# Reading an Antibody Interface, One Swap at a Time

Our target is a putative pterin-4-alpha-carbinolamine dehydratase from Alcaligenaceae; the sequence may be one domain of it.

Target sequence: MTILTLDALRAAYSLPQEGGKALGDAAIAEQLSVLPAWSYTDGAIRREYKFNDYYETIAFVNAIAWIIHREDHHPDLTVSYNRVGVAFNTHSVNGISINDFIAAAKLDMVFDR

The binder is an antibody Fv, and its starting heavy-chain and light-chain sequences are these: VH: QVQLVQSGAEVKKPGSSVKVSCKASGGTSGNFIASWVRQAPGQGLEWMGWIFFNSGKTNYAQKFQGRVIITADESSNTAYMELNSLKSEDTAVYYCAKLLAYPINSRGTYKLLPFSIWGQGTMVTVSS VL: DIVLTQTPLSLPVSLGDQASISCRSSQSLLDSKGNNYLHWYLQKPGQSPKLLIYKASDRYSGVPDRFSGSGSGTDFTLKISRVEAEDLGVYFCSQTVPDQPITFGAGTKLELK

The predicted pose of the binder on its target:
């Protein structure tokens, strides 16, 4: 399977995955190579974002909420004083889909600005 | 699609060294692990070592420890394997291969998977 | 080092036959989460190896479904349901158990009778 570049992920839109199949570990490893801050464990791709204070942390959460709403693809979030933990998977395939990588790439855009 | 293109065939004398290059193309970034595997004529495959591109961390098979040096130039997406003190028994096709892996945490722990893509091979002949 | 023993070393077939190749490991390749770090490659004449099966049973992208892998722990099997001319060559098993040197089986040559 051809992996999407980081730019392609950022430009893509999440599509419904009902009736599809989860990505295998080889495909996950290949696609994850363009998202070096992300890891794969316990059935999800994951990243922890770090900030200087609580205001920046909550501002990030608010900023990504809009992207999550537009993509209709919701992560598990863990919010602390200066950290946001994010975990994506795709429940309809009981695993990882390309939508998880699309969402991850878009969240990284918010953080890297 | 990652492609691995290796440098050309070499003929060497015993006691000399050889350095084989392996250039990755096709949009690879970040967590790229290059591995070197050789195959003597009519023989099986023998793993030599690997290098993690962005950290330079290496792992060598014990048989080659002290004779092999694996390096990477991240800016050119090129890995190198240098084998010193060549003997006739080192005559083989030398392959580079991408080792699939993914991080399981932010501390640099990886799960290793198989070799997904192999270079075309580089014949190294050692003869007196 | 983990030793992988393949049988048979040579397997003569007619086109259309089913073929079966065994790989036995000197130690278990199974992790605590149920993953088997055993992989299968095909090296066609004059070519570099190509990945067929990873984690004992998962087909790599683009591999025909006539290839299947099975087994767990120390005993593994690769099957080809109907051999085609393009399947001829040498089949290798390999292991990537964490913290172990990577090793290969000696190979099984699939050839015409």

Residues are numbered sequentially along each chain shown. Every structure here is modelled, and whether a swap helps, hurts or leaves binding alone is a computed judgment, not a measurement.

Where does the antibody sit? Mostly on a target helix running from Asp25 to Ser33, and on the nearby strand residues Ser39 and Tyr40. Heavy-chain Leu100 lies against the target's Ala26 and Glu30, Tyr102 against Ala29 and Tyr40, and Leu113 against Asp25. Heavy-chain Pro103 meets Leu32 and Ser39, and its backbone hydrogen-bonds to the backbone of Tyr40. From the light chain, Tyr54 and Tyr60 both cover Ala26; Tyr54 also hydrogen-bonds to that residue's backbone, and Tyr60 to Glu30. Light-chain Lys55 and Lys33 form salt bridges with the target's Asp25 and Asp42.

Each design below modifies the best one so far, which we call the parent.

## 1. Heavy-chain G30Y and light-chain Y60R

Does pairing heavy-chain G30Y with light-chain Y60R damage binding to the target? It does; binding is predicted to suffer badly, and the parent stays. Heavy-chain Gly30 only grazes the target's Ser33, while light-chain Tyr60 covers Ala26 and hydrogen-bonds to Glu30. The model cannot place either replacement reliably. One possible reason is size: tyrosine is far bulkier than glycine.

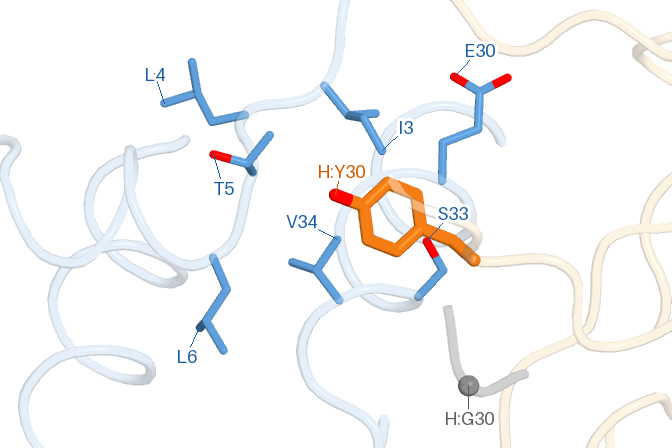
Heavy-chain G30Y laid onto the earlier pose, old side chain gray and new one orange, near the target's Glu30 and Ser33 in blue. Only one of the repeated predictions is pictured each time, with dashes for its possible hydrogen bonds; the discussion ignores those that don't recur across predictions.

## 2. Heavy-chain G30A and light-chain Y54M

Would swapping the parent for the heavy-chain G30A, light-chain Y54M design improve our hit? No, it's predicted to be a lateral change, so the parent stays. Met54 still covers the target's Ala26 but loses tyrosine's hydrogen bond to its backbone. Light-chain Tyr60 also loses its bond to Glu30, while heavy-chain Lys98 gains a salt bridge there and Ser29 settles against Ser33. Perhaps these gains and losses roughly cancel.

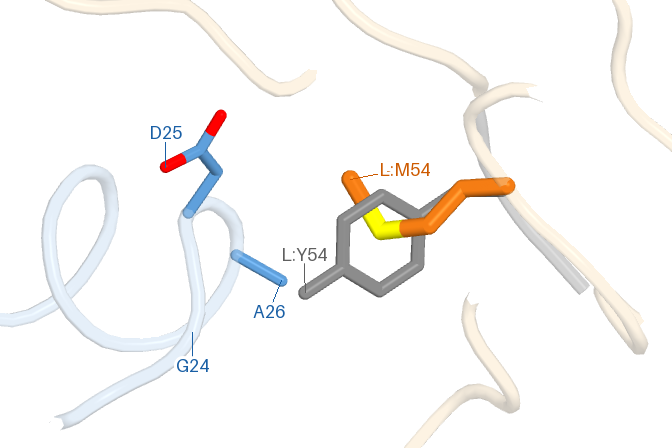
Light-chain Y54M beside the target's Gly24, Asp25 and Ala26.

## 3. Heavy-chain N31E and light-chain Y54M

Does heavy-chain N31E, again with light-chain Y54M, weaken binding? No, predicted binding looks unaffected, and the parent is kept. Asn31 makes only light contact with the target's Ser33 and Pro36; Glu31 forms a backbone-to-backbone hydrogen bond with Ser33. Met54 lies against Asp25 and Ala26, without tyrosine's hydrogen bond, and Tyr60 again loses its bond to Glu30. Methionine is nonpolar enough to keep the packing, which may limit the cost.

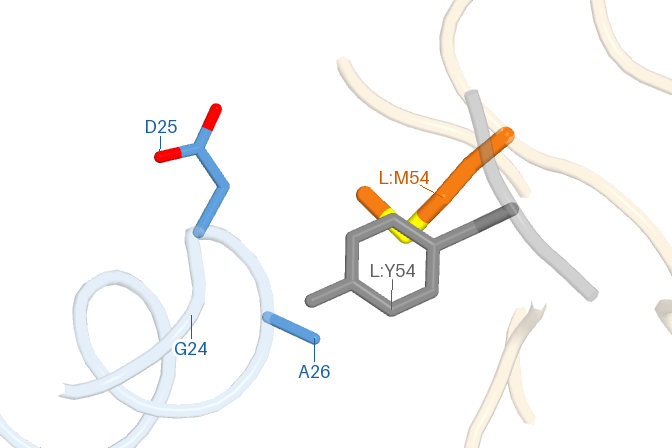
Light-chain Y54M beside the target's Gly24, Asp25 and Ala26, in the design that also carries N31E.

## 4. Heavy-chain L100N and L113V, light-chain Y60F

Do heavy-chain L100N and L113V, with light-chain Y60F, damage binding? They do; a large loss is predicted, and none is carried forward. In the parent, Leu100 rests on the target's Ala26 and Glu30, Leu113 on Asp25, and Tyr60 on Ala26 with a hydrogen bond to Glu30. No trustworthy placement emerges for the new side chains. Polar asparagine probably replaces leucine's greasy contact poorly, but the three swaps cannot be separated.

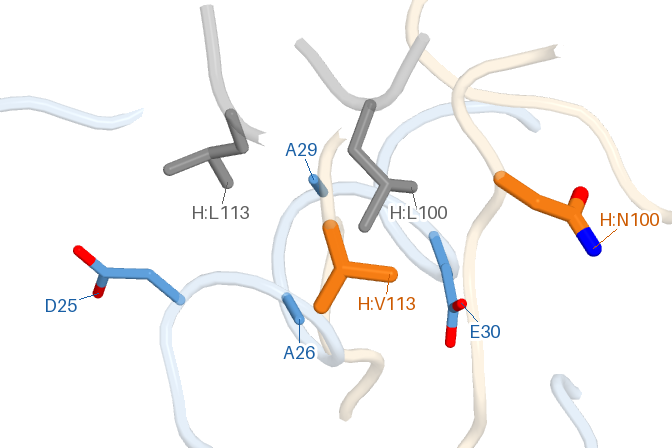
Heavy-chain L100N and L113V laid onto the earlier pose, near the target's Asp25, Ala26, Ala29 and Glu30.

## 5. Heavy-chain L100I and light-chain Y54D

Would swapping the parent for the heavy-chain L100I, light-chain Y54D design improve our hit? No, it's predicted to be a severe setback, and the parent stands. Leu100 covers the target's Ala26 and Glu30; Tyr54 covers Ala26 and bonds to its backbone. The model offers no dependable view of either new contact. Aspartate gives up tyrosine's ring and adds negative charge near the target's acidic Asp25, a plausible problem, though L100I may contribute too.

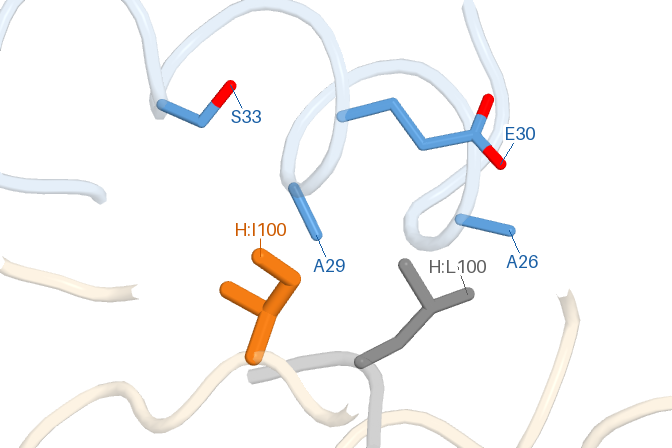
Heavy-chain L100I laid onto the earlier pose, near the target's Ala26, Ala29, Glu30 and Ser33.

## 6. Heavy-chain I104H and S116L

Do heavy-chain I104H and S116L weaken binding? Yes, and the predicted drop is large, so neither is kept. Ile104 lightly touches the target's Ser39, Tyr40 and Thr41, and Ser116 just reaches Glu30. Neither new side chain can be positioned with confidence. Leucine may be a poor neighbor for charged Glu30, being larger and nonpolar where serine is small and polar.

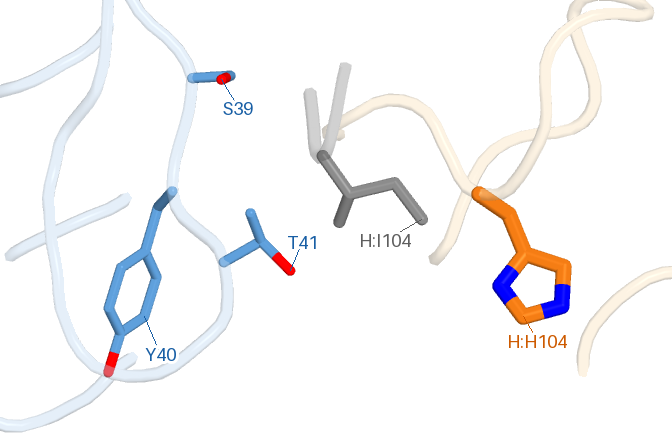
Heavy-chain I104H laid onto the earlier pose, near the target's Ser39, Tyr40 and Thr41.

## 7. Heavy-chain Y102L and L113T, light-chain K33R

Do heavy-chain Y102L and L113T, with light-chain K33R, damage binding? They do; binding is predicted to fall sharply, and the parent remains. Tyr102 sits against the target's Ala29 and Tyr40, Leu113 against Asp25, and Lys33 pairs with Asp42. The new arrangement is too uncertain to read. Arginine keeps lysine's positive charge, so lost charge is an unlikely reason; losing tyrosine's aromatic ring is a likelier one.

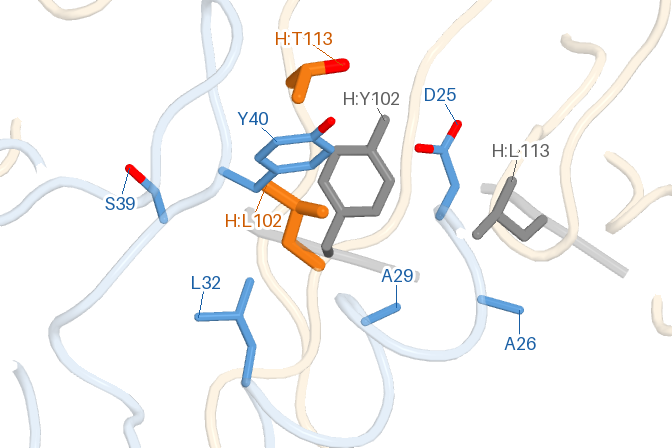
Heavy-chain Y102L and L113T near target residues including Asp25, Ala29 and Tyr40.

## 8. Heavy-chain G30S and P103I, light-chain Y60F

Would swapping the parent for the design with heavy-chain G30S and P103I and light-chain Y60F improve our hit? No, a major setback is predicted, and all three are dropped. Gly30 merely brushes the target's Ser33. Pro103 meets Leu32 and Ser39 and holds Tyr40 backbone to backbone, while Tyr60 covers Ala26 and bonds to Glu30. The replacements have no reliable modelled position. Phenylalanine lacks the hydroxyl needed for Tyr60's side-chain hydrogen bond, which may be part of the story.

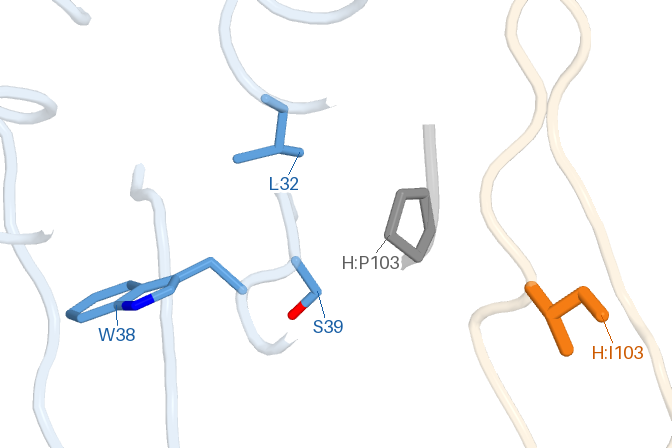
Heavy-chain P103I laid onto the earlier pose, near the target's Leu32, Trp38 and Ser39.

## 9. Heavy-chain Y102R, light-chain Y60M and S61G

Does combining heavy-chain Y102R with light-chain Y60M and S61G weaken binding? Yes, heavily, by the prediction, and the parent holds its place. Two tyrosines disappear: Tyr102, against the target's Ala29 and Tyr40, and Tyr60, against Ala26 and Glu30. Ser61 had only a slight contact with Met1. We cannot trust any new contacts here, but losing two aromatic side chains together is a reasonable suspect.

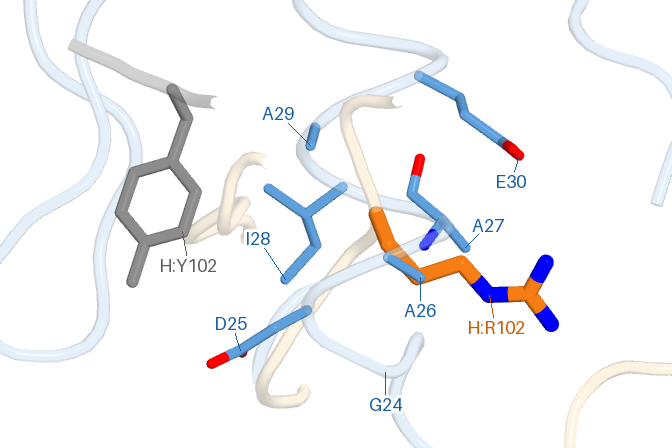
Heavy-chain Y102R laid onto the earlier pose, near target residues including Ala26, Ala29 and Glu30.

## 10. Heavy-chain P103K and light-chain D99G

Does heavy-chain P103K, paired with light-chain D99G, damage binding? It does; binding is predicted to weaken, and the parent is retained. This time the contacts are readable. Lys103 keeps the target's Ser39 and the backbone bond to Tyr40, and its side chain adds a hydrogen bond to the backbone of Pro36. Heavy-chain Asn31 also gains a backbone bond with Ser33. What goes missing is Pro103's contact with Leu32, a nonpolar patch that charged lysine probably serves less well. Light-chain residue 99 has no steady contact before or after.

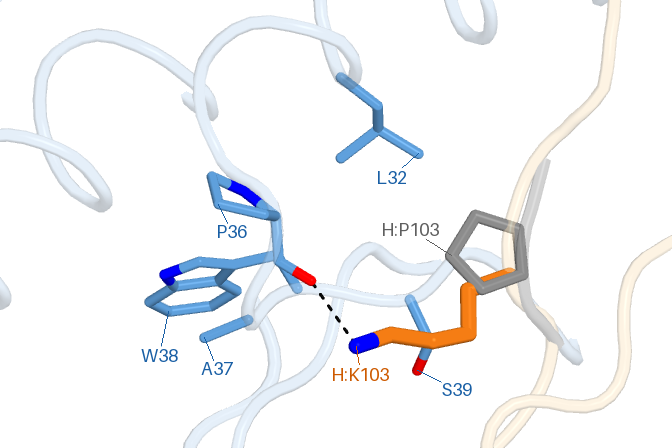
Heavy-chain P103K near the target's Leu32, Pro36, Ala37, Trp38 and Ser39.

## 11. Heavy-chain N31V and P103I

Would swapping the parent for the heavy-chain N31V, P103I design improve our hit? No, the prediction is a steep setback, and the parent is unchanged. Asn31 lightly meets the target's Ser33 and Pro36; Pro103 touches Leu32 and Ser39 and bonds to Tyr40's backbone. Where the new side chains go remains unclear. Isoleucine is nonpolar, so greasiness alone evidently does not make a substitute for proline, if P103I is at fault.

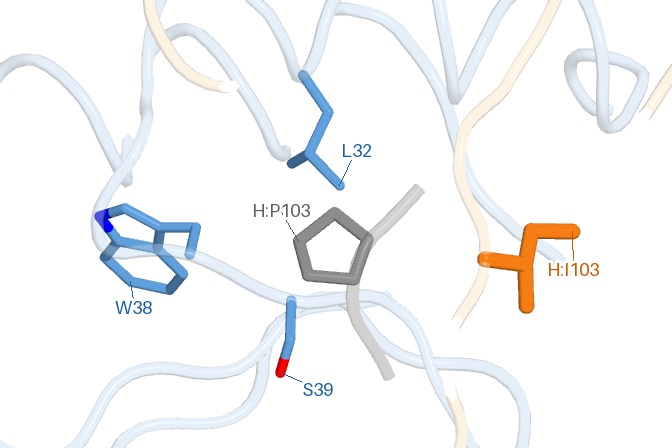
Heavy-chain P103I laid onto the earlier pose, near the target's Leu32, Trp38 and Ser39.

## 12. Heavy-chain A101S and P103K

Do heavy-chain A101S and P103K weaken binding? Yes, a large loss is predicted, and neither goes forward. Ala101 slightly touches the target's Ala29, beside the Pro103 contacts with Leu32, Ser39 and Tyr40. No new contacts can be read with confidence. Lysine's charge may again suit Leu32 poorly, but that doesn't tell us how much A101S adds.

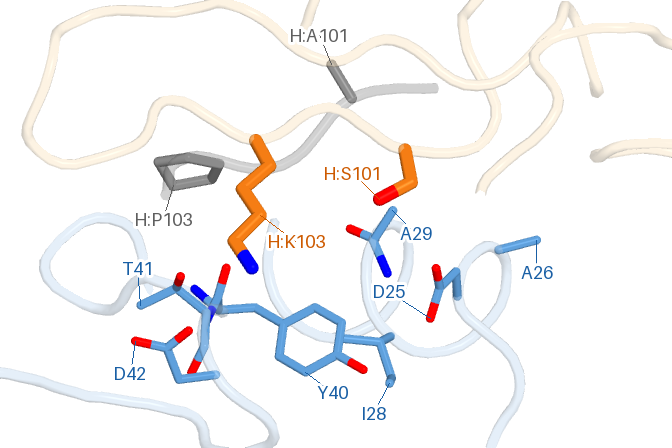
Heavy-chain P103K and A101S laid onto the earlier pose, near target residues including Ala29 and Tyr40.

## 13. Heavy-chain N31I and N105D, light-chain S61Y

Do heavy-chain N31I and N105D, with light-chain S61Y, damage binding? They don't; binding is predicted to improve, and all three swaps enter the new parent. Ile31 now sits against the target's Ser33 and Pro36, with a backbone bond to Ser33. Light-chain Tyr61 reaches Met1 and Ala27 and hydrogen-bonds to Ala27's backbone, where Ser61 only grazed Met1. Residue 105 keeps its faint contact with Ser39. The larger side chains at 31 and 61 probably cover more of the target, though their shares are unknown.

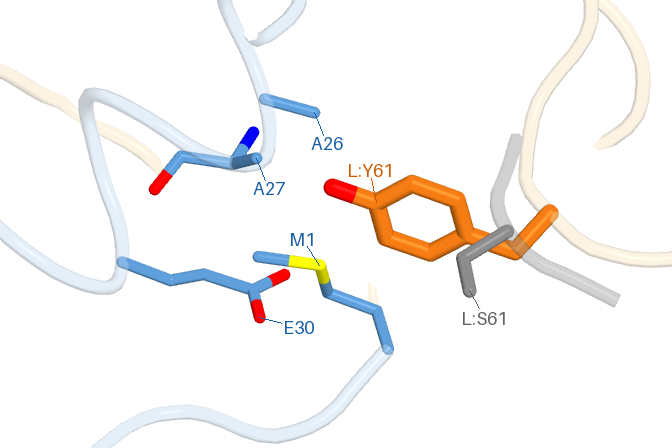
Light-chain S61Y near the target's Met1, Ala26, Ala27 and Glu30.

## 14. Heavy-chain I104T and P114A

Would swapping the parent for the heavy-chain I104T, P114A design improve our hit? Yes, an improvement is predicted, and both swaps join the parent. Yet Thr104 touches the target's Ser39, Tyr40 and Thr41 as lightly as Ile104 did, and residue 114 has no steady contact either way. Ile31 even loses its contacts with Ser33 and Pro36. The contacts do not explain this gain.

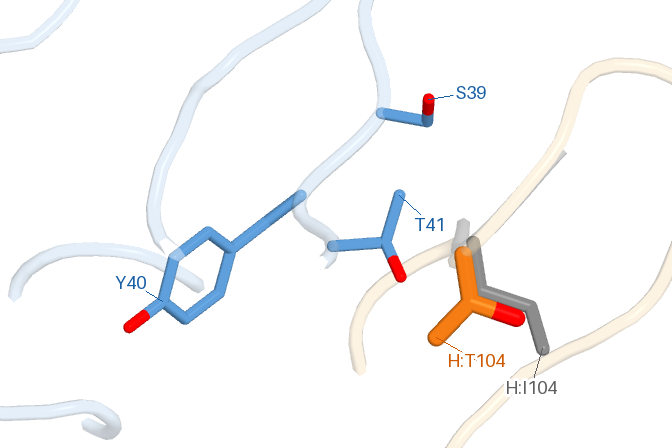
Heavy-chain I104T near the target's Ser39, Tyr40 and Thr41.

## 15. Heavy-chain G30S and L113Q, light-chain Y61F

Do heavy-chain G30S and L113Q, with light-chain Y61F, weaken binding? Yes, the predicted loss is large, and the parent is untouched. Gly30 lightly touches the target's Ser33 and Pro36, Leu113 lies on Asp25, and Tyr61 on Met1 and Ala27. The model settles on no clear new arrangement. Glutamine is more polar than leucine and may pack less well, but the blame cannot be divided.

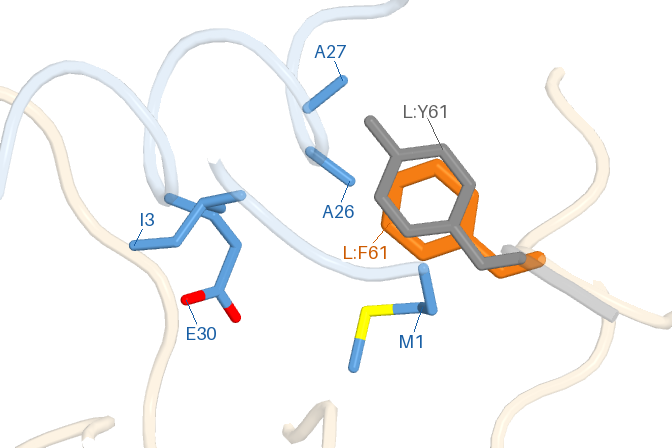
Light-chain Y61F near the target's Met1, Ile3, Ala26, Ala27 and Glu30.

## 16. Heavy-chain S29E and T109N

Do heavy-chain S29E and T109N damage binding? They don't; binding is predicted to improve, and both are carried forward. Glu29 makes the same slight contact with the target's Ser33 as Ser29 did, and residue 109 touches nothing steadily before or after. Again, the contacts offer no reason.

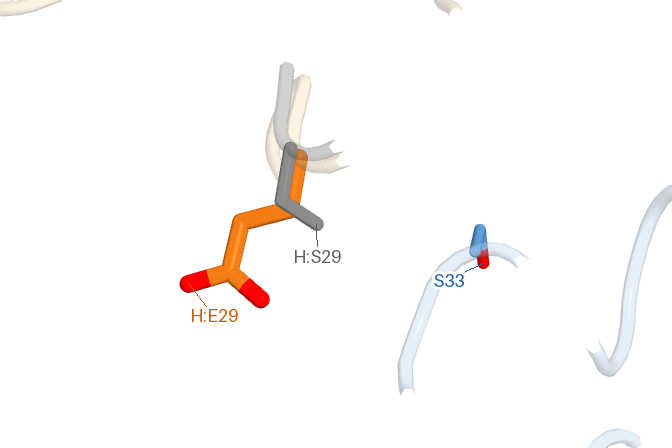
Heavy-chain S29E near the target's Ser33.

## What does this target want from a binder?

The last parent is the overall best, with predicted binding far better than the start. It carries heavy-chain S29E, N31I, I104T, N105D, T109N and P114A, plus light-chain S61Y.

Final heavy-chain and light-chain sequences: VH: QVQLVQSGAEVKKPGSSVKVSCKASGGTEGIFIASWVRQAPGQGLEWMGWIFFNSGKTNYAQKFQGRVIITADESSNTAYMELNSLKSEDTAVYYCAKLLAYPTDSRGNYKLLAFSIWGQGTMVTVSS VL: DIVLTQTPLSLPVSLGDQASISCRSSQSLLDSKGNNYLHWYLQKPGQSPKLLIYKASDRYYGVPDRFSGSGSGTDFTLKISRVEAEDLGVYFCSQTVPDQPITFGAGTKLELK

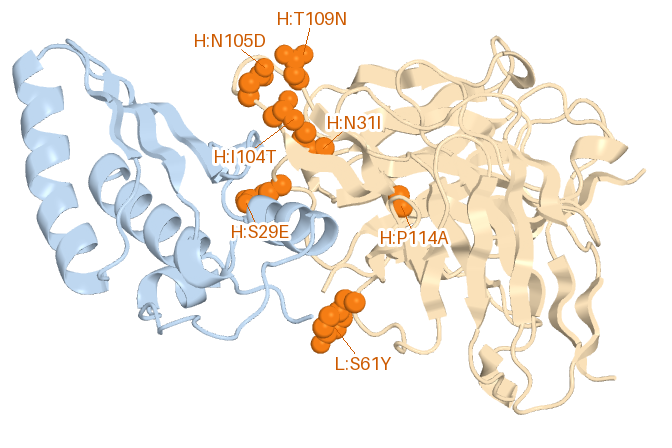
The whole final complex, target pale blue and binder pale orange, with the side chains that differ from the start as orange spheres.

The predictions favor keeping a nonpolar and aromatic core against the target's helix and neighboring strand. In the heavy chain, that means leucine at 100 and 113, tyrosine at 102 and proline at 103. Every design that changes one of them is predicted to do worse, usually by a lot, although always alongside another swap. At 103, even a lysine that keeps the backbone bond to Tyr40 falls short.

In the light chain, Tyr60 belongs with this core: arginine, phenylalanine and methionine all appear in failing combinations. Its hydrogen bond to Glu30 seems less critical, since two designs lose it and hold steady. Tyr54 tolerates methionine, while aspartate appears only in a design that fails. Lys55 keeps its salt bridge with Asp25 to the end and is never tested. A tyrosine at 61, reaching Met1, arrives with a gain.

The edges are more forgiving. Heavy-chain 30 accepts alanine, but tyrosine and serine occur only in losing combinations. Position 31 accepts glutamate and gains in company with isoleucine, whose contacts later fade without a predicted penalty. Position 104 does well with threonine, but not in the design with histidine. So the predictions favor protecting the core, avoiding polar or charged replacements there, and exploring the rim, remembering that some of the gains have no visible cause.